A binder for this site on a thioredoxin family protein from a Candidatus Woesearchaeota archaeon faces two kinds of chemistry at once. Helices present the broad rings of tryptophan and tyrosine, while nearby loops offer glycines and small polar residues. Covering nonpolar surface is generally favorable, but polar groups buried along the way need partners to replace the water they lose.

The target sequence: MRWEIIIGLMLMAGCTTTAGTVDSEKKSPAREDSFGLPIKNPTVDKLEILHFHATNQCYSCITVGKYAEETVNTYFADEVKSGRIVFAHVNGELPENSELVRRYGATGSSIWLGIYKGEDFEAEQNINVWYKIGDKKDYMDYFKGVIEGKLYG

The starting design, an 86-residue minibinder: QSPFDNPEWIVTDVDGRTYRLNLVRISGGRALTLSPVDDPDAVYPAEMVDDPDTYRRIVDALDRGDVDVRIDGDDPRIDVDGITLQ

In silico complex, binder last:
Amino acid sequence: MRWEIIIGLMLMAGCTTTAGTVDSEKKSPAREDSFGLPIKNPTVDKLEILHFHATNQCYSCITVGKYAEETVNTYFADEVKSGRIVFAHVNGELPENSELVRRYGATGSSIWLGIYKGEDFEAEQNINVWYKIGDKKDYMDYFKGVIEGKLYG
Amino acid sequence: QSPFDNPEWIVTDVDGRTYRLNLVRISGGRALTLSPVDDPDAVYPAEMVDDPDTYRRIVDALDRGDVDVRIDGDDPRIDVDGITLQ
């Protein structure tokens, strides 16, 4: 099992996403009442942010992944360290990544969010980043808002 | 062919500068991307091509070399077979 994209632990039981509310630097979301009962909108336990790409990348293909990575590392370093956010570049042409490509439904250079809520997984492509690759600040401001919306919305 | 279908053309503007033009496969269509060959950090915003018939016309025209590329500041204008992309 030589997966360079072992985004932590597909070999882990996958039965738990333990990056929950044990946060030393971030305020817990106000999503629980004072008795610890979950509010109806459960938090996202884990967010995978994947840049799928070909072996040979166009400059725009490289840029779309580079700005996503910089957004994550600039604004969500604590979540990366805790494992609540995982970022990776995934060469979708490598046979060892074919299951991950299929799981997400990726078909080209693209930014995808894998959203884990309890036992549920949802994959969502963000197409809007393509309109913003010409302006790094606009891209990063937009994508920061997307990630915040998934984690706290 | 690769499941990550990303056909590419080299196109030339009126001043002789060359660009990489890609039709990047995405959900629901293609992202048409443009970047100078000599400056990998100077990419332009993508244009979406979400109609299959329009995609086919663009590919056919690019294969014929029927492309007119103009850059006005940061705003590329690409005319492919009478289809204007901005």
């Amino acid at each position: 099992m030589r997966w360079e994209i072992i985004i932590g632990l597909m070999l882990m039981a996958g039965c738990t996403t333990t990056a929950g509310t044990v946060d030393s630097e971030k305020k817990s979301p106000a999503r629980e009442d004072s008795f610890g009962l979950p509010i109806k909108n459960p938090t996202v336990d884990k967010l995978e942010i994947l840049h799928f790409h070909a072996t040979n990348q166009c400059y725009s293909c490289i840029t779309v992944g580079k700005y996503a990575e910089e957004t994550v590392n600039t604004y969500f370093a604590d979540e990366v360290k805790s494992g609540r956010i995982v970022f990776a570049h995934v060469n979708g042409e490598l046979p060892e990544n074919s299951e991950l490509v299929r799981r997400y439904g990726a078909t080209g250079s693209s930014i995808w969010l894998g959203i884990y809520k309890g036992e549920d997984f949802e994959a969502e492509q963000n197409i809007n980043v393509w309109y913003k690759i010409g302006d790094k600040k606009d891209y990063m401001d937009y994508f920061k808002g997307v990630i915040e919306g998934k984690l706290y919305g | 062919q690769s499941p990550f279908d990303n056909p590419e053309w080299i196109v030339t503007d009126v001043d002789g500068r060359t660009y990489r033009l890609n039709l990047v496969r995405i959900s629901g269509g293609r992202a048409l991307t443009l970047s100078p060959v000599d400056d990998p950090d100077a990419v332009y915003p993508a244009e979406m091509v979400d109609d299959p018939d329009t995609y086919r016309r663009i590919v056919d025209a690019l294969d014929r070399g029927d492309v007119d590329v103009r850059i006005d500041g940061d705003d590329p204008r690409i005319d492919v077979d009478g289809i204007t992309l901005q």

All structures and outcomes here were computed rather than measured. A script chose the binder edits, building each variant on the best design so far, the incumbent, and comparing the two.

The first variant combined Phe4→Ala and Ala46→Tyr, both in loops. Phe4 had nestled among target residues including Phe52, His53, Val101 and Gly108, while Ala46 lay against the target's Trp130, their backbones hydrogen-bonded. The result was predicted to be a far poorer binder than the incumbent. No reliable pose emerged. Removing the ring may have emptied a pocket, and the tyrosine may have crowded the backbone bond.

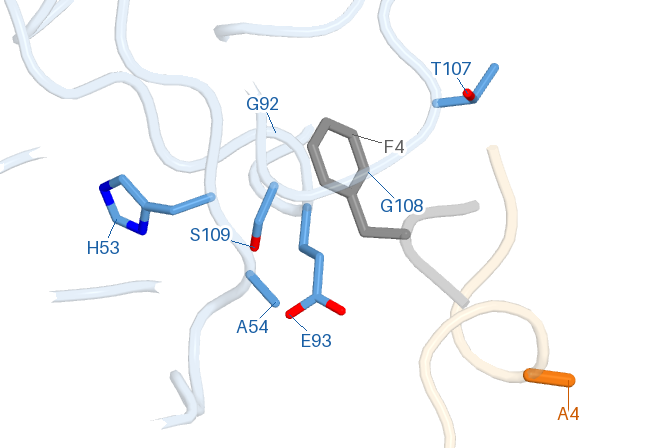
Phe4→Ala on the earlier pose near target His53 and Gly108, with the old side chain gray, the new one orange and target residues blue. Dashes in these pictures mark polar contacts in a single prediction; only those that persist from model to model count as bonds in the text.

Ile26→Ala and Pro45→Val changed two other loop residues, the first touching target Trp130 and the second target Tyr131 and Gly134. Together they made the modelled binding far worse. The binder could not be placed with any certainty. Alanine offers less nonpolar surface and valine lacks proline's backbone constraint, so either could have contributed.

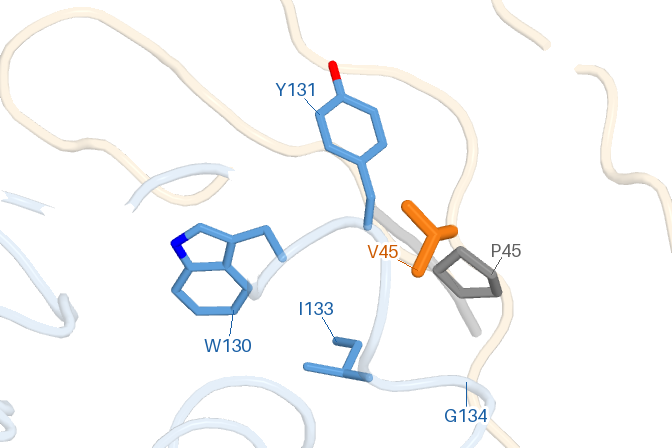
Pro45→Val beside target Tyr131 and Gly134.

Next came Glu8→Ile, at a first-strand position with no lasting target contact, and Ile26→His, against target Trp130. The pair sharply reduced predicted binding. There was no dependable pose to inspect, though a polar ring may be a poor substitute for hydrocarbon beside tryptophan.

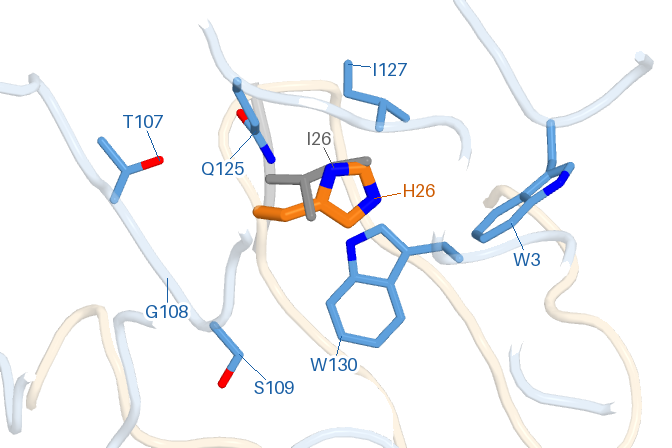
Ile26→His among target Gln125, Ile127 and Trp130.

Arg20→Tyr in the second strand and Pro40→Asp in a loop replaced two residues resting on target Tyr59. This variant was computed to lower affinity. Tyr20 made no steady contact and Asp40 only grazed the ring, although binder Phe4 picked up target Ala106. Less coverage of Tyr59 is a plausible cause, with neither edit singled out.

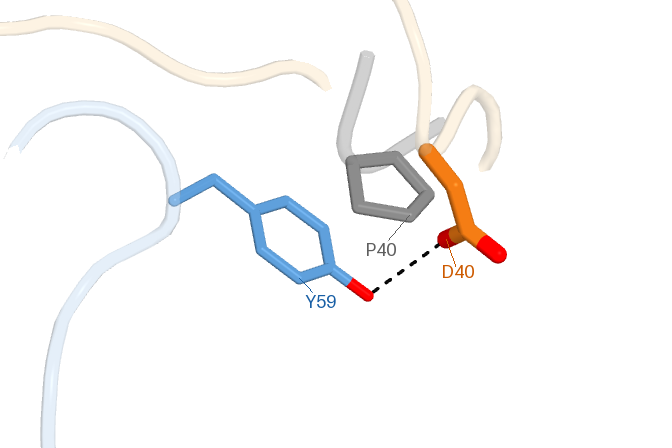
Pro40→Asp next to target Tyr59.

Glu8→Ser, away from the interface, was paired with Arg20→Leu, at the contact with target Tyr59. The variant was expected to bind worse. Neither new residue engaged the target, and a new backbone hydrogen bond between binder Ser27 and target Gln125 apparently did not compensate. Leucine may have lacked the reach to meet Tyr59.

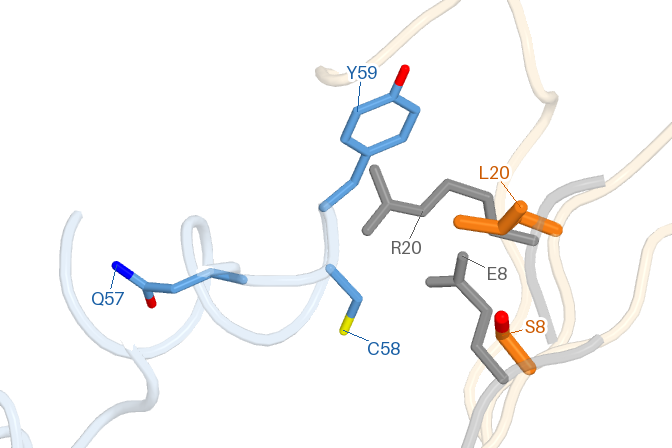
Arg20→Leu and Glu8→Ser with target Gln57, Cys58 and Tyr59.

Val24→Thr altered a second-strand residue lying against target Cys61, Ser109 and Trp130, and Ser35→Phe a third-strand neighbor of target Tyr59. The prediction was a much weaker binder. Its placement was unresolved. Threonine may have put a hydroxyl where a methyl fitted better, or phenylalanine may have been too bulky.

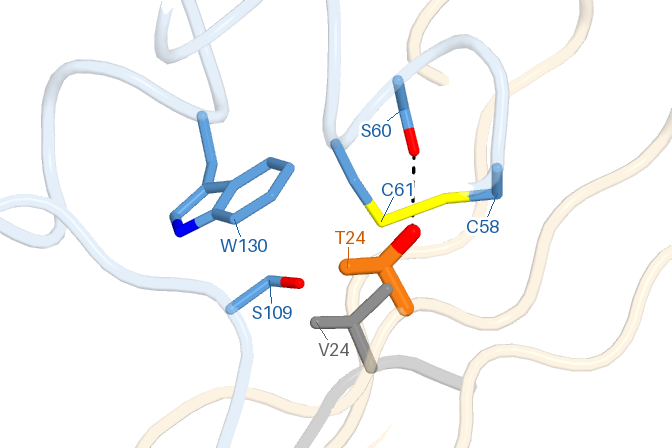
Val24→Thr near target Cys61, Ser109 and Trp130.

Thr33→Leu and Ala46→Val both enlarged residues touching target Trp130, with Thr33, in the third strand, also meeting target Ser60. They made computed binding far worse. No trustworthy complex resulted, perhaps because there was little spare room around the tryptophan.

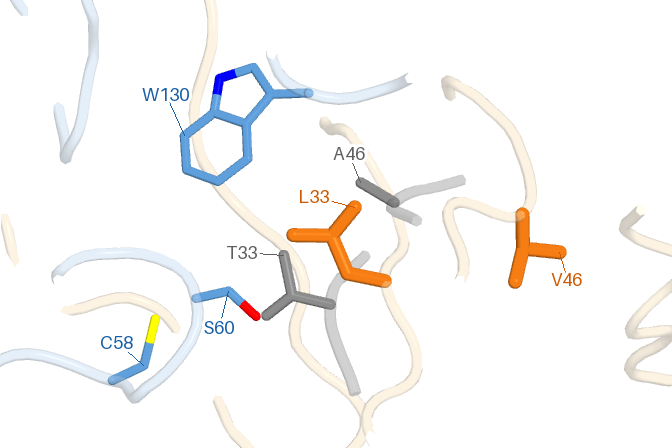
Thr33→Leu and Ala46→Val with target Ser60 and Trp130.

Asn6→Asp changed a loop residue that brushed target Cys58 and Cys61, and Leu34→Tyr a third-strand residue that brushed target Ser60. These edits greatly reduced predicted binding. Asp6 now skimmed target Gly108 and Ser109, Tyr34 stayed marginal, and binder Pro45 lost target Gly134. Such small shifts do not explain so large a drop.

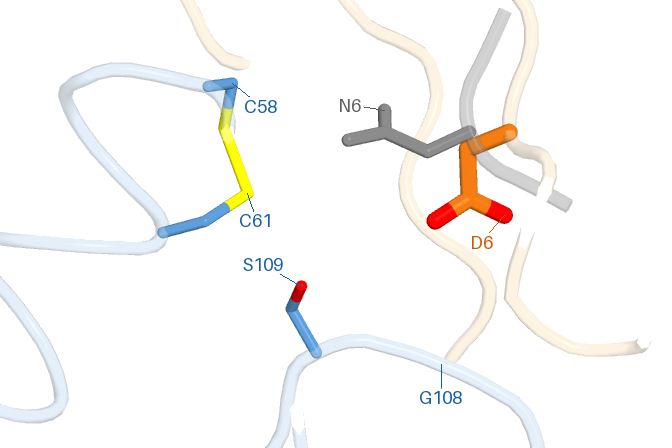
Asn6→Asp near target Cys58, Cys61, Gly108 and Ser109.

Pro45→Leu and Ala46→Gln rewrote the loop lying along target Trp130, Tyr131 and Gly134. The variant was modelled as strongly affinity-lowering. Leu45 kept only Tyr131, Gln46 lost both the Trp130 contact and its backbone bond, and binder Val43 let go of target Tyr59 and Thr63. New hydrogen bonds elsewhere did not make up for this, suggesting that the loop's close fit mattered more.

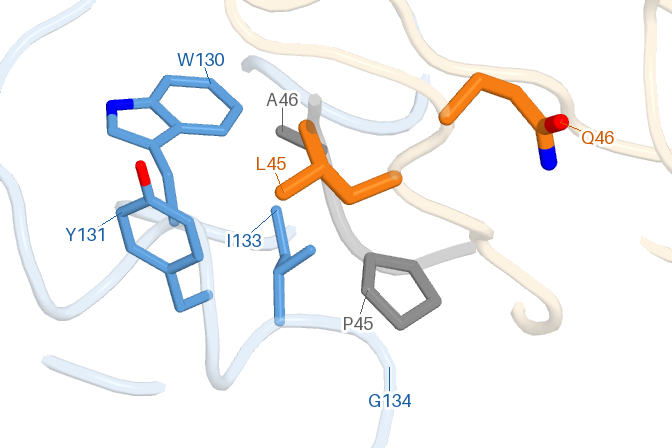
Pro45→Leu and Ala46→Gln along target Trp130, Tyr131 and Gly134.

Phe4→Thr replaced the ring in the pocket by target His53, while Ala46→Val added bulk against target Trp130. Binding was expected to be far worse. The binder found no convincing position. As in the first variant, an underfilled pocket and a crowded loop were both possible and could not be separated.

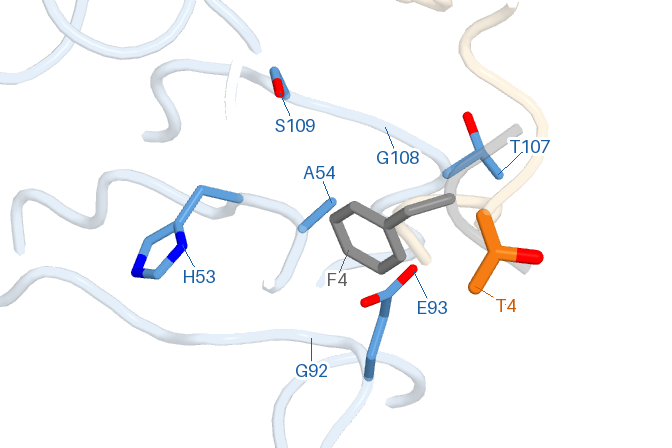
Phe4→Thr on the earlier pose, near target His53, Ala54 and Gly108.

Asn22→Asp, in the second strand against target Cys58, came with Pro45→Met, against target Tyr131 and Gly134. This was predicted to be a much poorer binder. Asp22 retained Cys58, but Met45 had no stable partner, and the binder's unedited Ala46 lost its hold on target Trp130, backbone bond included. Proline probably helped shape the loop for its neighbor.

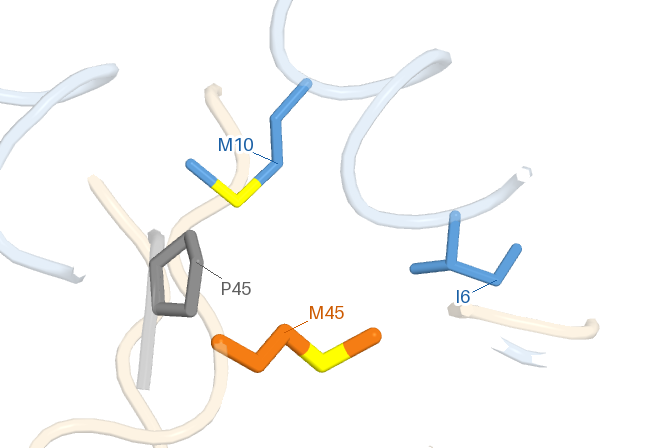
Pro45→Met, with the old binder laid onto the new pose, near target Ile6 and Met10.

Ser27→Thr changed a loop residue hydrogen-bonded to target Gln125, and Ser35→Glu one that leaned on target Tyr59. They left modelled binding about the same, and the starting design remained the incumbent. Thr27 bonded to target Thr107 instead, while Glu35 stayed against Tyr59 and bonded to its backbone and to target Ser60. The added bonds may only have repaid the cost of stripping water from a carboxylate.

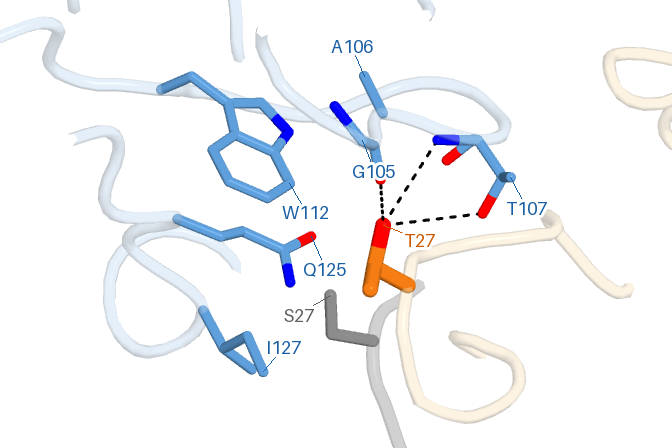
Ser27→Thr near target Thr107 and Gln125.

Arg20→Tyr, at target Tyr59, returned alongside Thr33→Asp, at target Ser60 and Trp130. The combination cut predicted binding severely. No pose was secure enough to read, but burying a negative charge beside tryptophan would plausibly be costly.

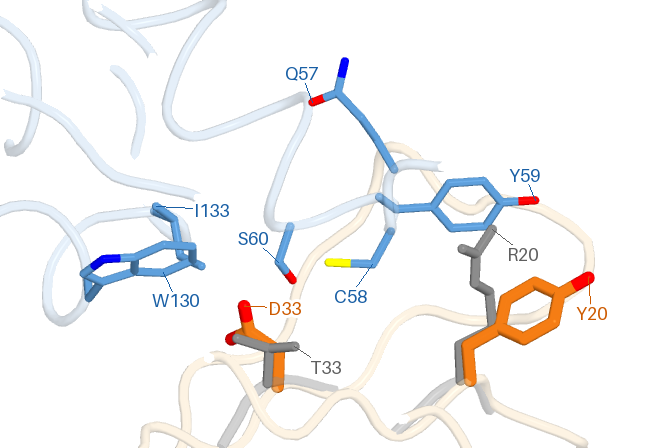
Thr33→Asp and Arg20→Tyr on the earlier pose, with target Tyr59, Ser60 and Trp130.

Arg20→Tyr was then combined with Ser27→Ala, changing the contact with target Tyr59 and removing the hydroxyl that bonded to target Gln125. The variant was computed to enhance affinity and became the incumbent, carrying both edits forward. This time Tyr20 settled against Tyr59, while Ala27 lightly touched target Thr107, Gln125 and Ile127, and binder Met48 lost Ile127. Contact between the two rings may have helped, but Tyr20 had also appeared in two losing variants, so its companion edit evidently mattered.

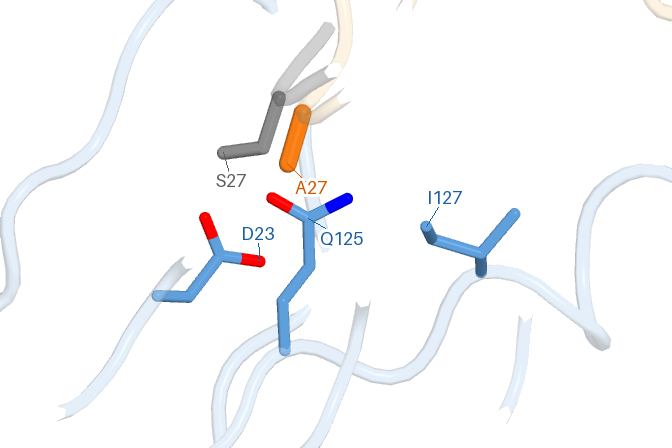
Ser27→Ala, with the old binder laid onto the new pose, near target Gln125 and Ile127.

On this new background, Phe4→Arg changed the residue in the pocket by target Phe52 and His53, and Val24→Thr the one against target Cys61 and Trp130. The variant was expected to bind far worse. Arg4 held no contact, binder Ser2 lost its hydrogen bond to target Glu93, and Thr24 touched target Ser109 and Trp130. The vacated pocket seems the likelier cause, though Thr24 was not cleared.

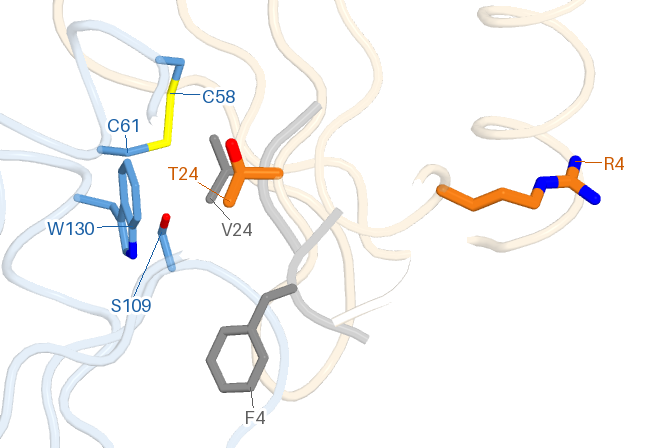
Phe4→Arg and Val24→Thr, with the old binder laid onto the new pose and target Cys61, Ser109 and Trp130 drawn.

Arg25→Asn shortened a second-strand residue lying on target Thr107, and Pro45→Val replaced the proline against target Gly134. The prediction was a far weaker binder than the incumbent. Its pose was uncertain, but the result fitted the idea that this loop depended on proline's shape.

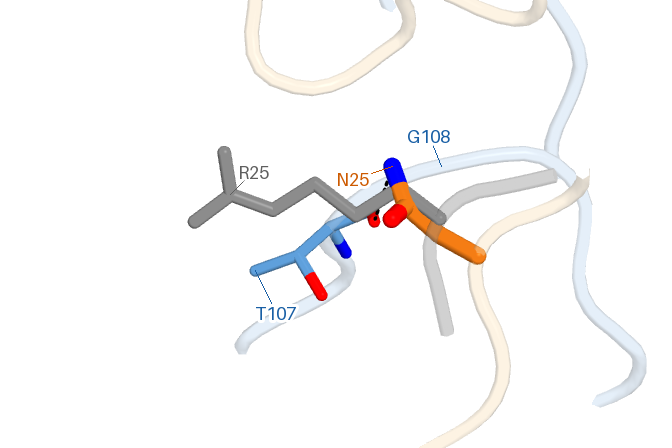
Arg25→Asn beside target Thr107 and Gly108.

Pro3→Asp changed a loop residue that only grazed target Thr107 and Gly108, and Glu47→Trp a fourth-strand residue with no regular target partner. They made predicted binding better, and both passed into the new incumbent. Asp3 merely brushed Thr107, and Trp47 stayed out of steady contact. Binder Met48 regained target Ile127, while binder Ser35 lost target Tyr59. An indirect effect on shape is possible, but the contacts do not explain the gain.

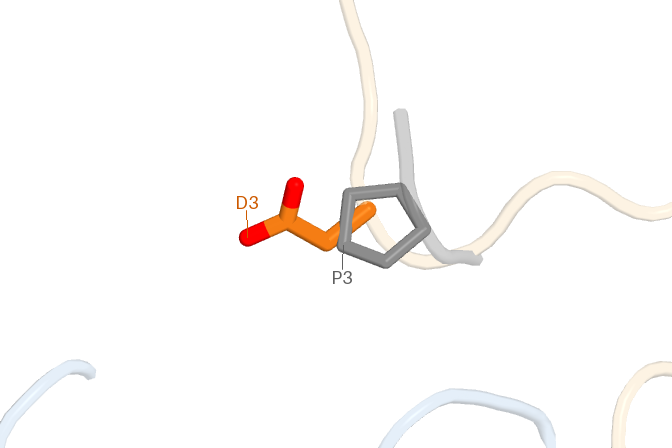
Pro3→Asp, with no target residue near enough to draw.

Ile26→Asn and Met48→Leu both changed residues touching target Trp130, with Met48, in the fourth strand, also spanning target Ile127 and Tyr131. The pair greatly reduced computed binding. Asn26 made only glancing contacts, and Leu48 kept Ile127 and Tyr131 but fell short of Trp130. Uncovering the tryptophan at both positions probably accounted for the loss.

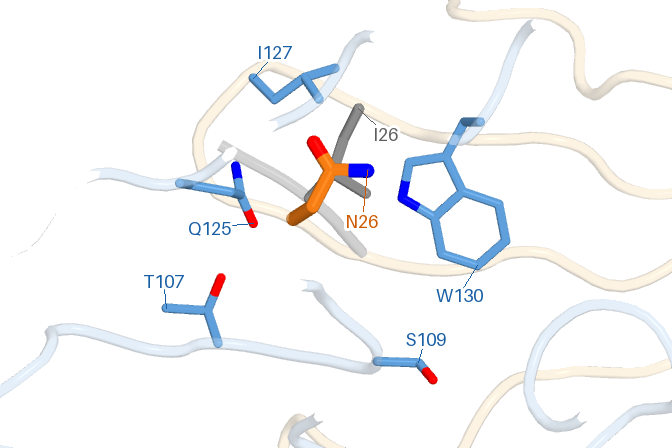
Ile26→Asn among target Gln125, Ile127 and Trp130.

Asn22→Pro and Arg25→Tyr altered the second strand where it met target Cys58 and Thr107, respectively. The variant was modelled as having much lower affinity. Pro22 kept Cys58, and Tyr25 formed a backbone bond with target Gly108. Despite some added contacts nearby, binder Ala31 left target Trp130, and binder Asp5 came close to the like-charged target Glu93. That repulsion, or distortion of the strand by proline, may have outweighed the gains.

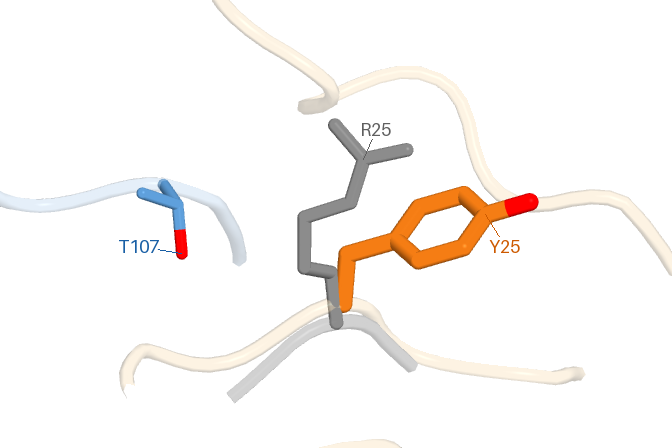
Arg25→Tyr next to target Thr107.

The best design overall carried Pro3→Asp, Arg20→Tyr, Ser27→Ala and Glu47→Trp. It was predicted to bind far better than the start, with a confidently modelled interface.

Its sequence: QSDFDNPEWIVTDVDGRTYYLNLVRIAGGRALTLSPVDDPDAVYPAWMVDDPDTYRRIVDALDRGDVDVRIDGDDPRIDVDGITLQ

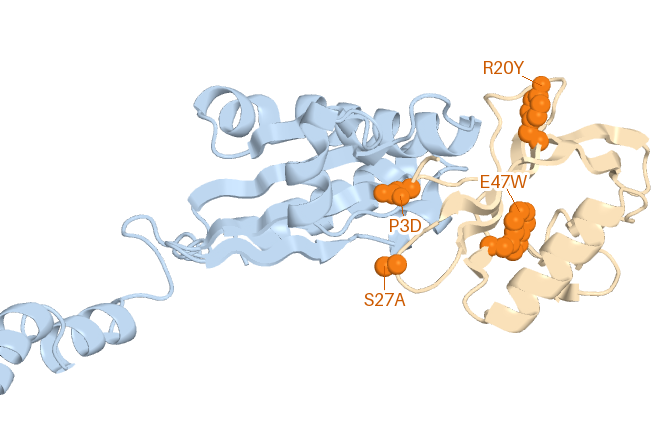
The final complex, with the target pale blue, the binder pale orange and side chains that differ from the start as orange spheres.

The predictions favored a binder that filled the target's pocket by Phe52 and His53 with an aromatic ring at position 4, and surrounded target Trp130 with closely fitting, mostly nonpolar side chains: Val24, Ile26, Ala31, Thr33 and the long Met48. They also favored the binder's rigid Pro45 and small Ala46, which appeared to support the backbone bond to that tryptophan. At target Tyr59, the preferred cover came from binder Tyr20, Pro40 and Val43, while binder position 27 did well with a simple alanine.

Because edits came in pairs, each position's role remained an inference. Still, the predictions ran against variants that put small or charged residues at position 4, added polarity around the tryptophan, replaced Pro45, enlarged Ala46 or put proline in the second strand. Extra hydrogen bonds did not rescue predicted binding once the close fit around the target's aromatic rings was lost.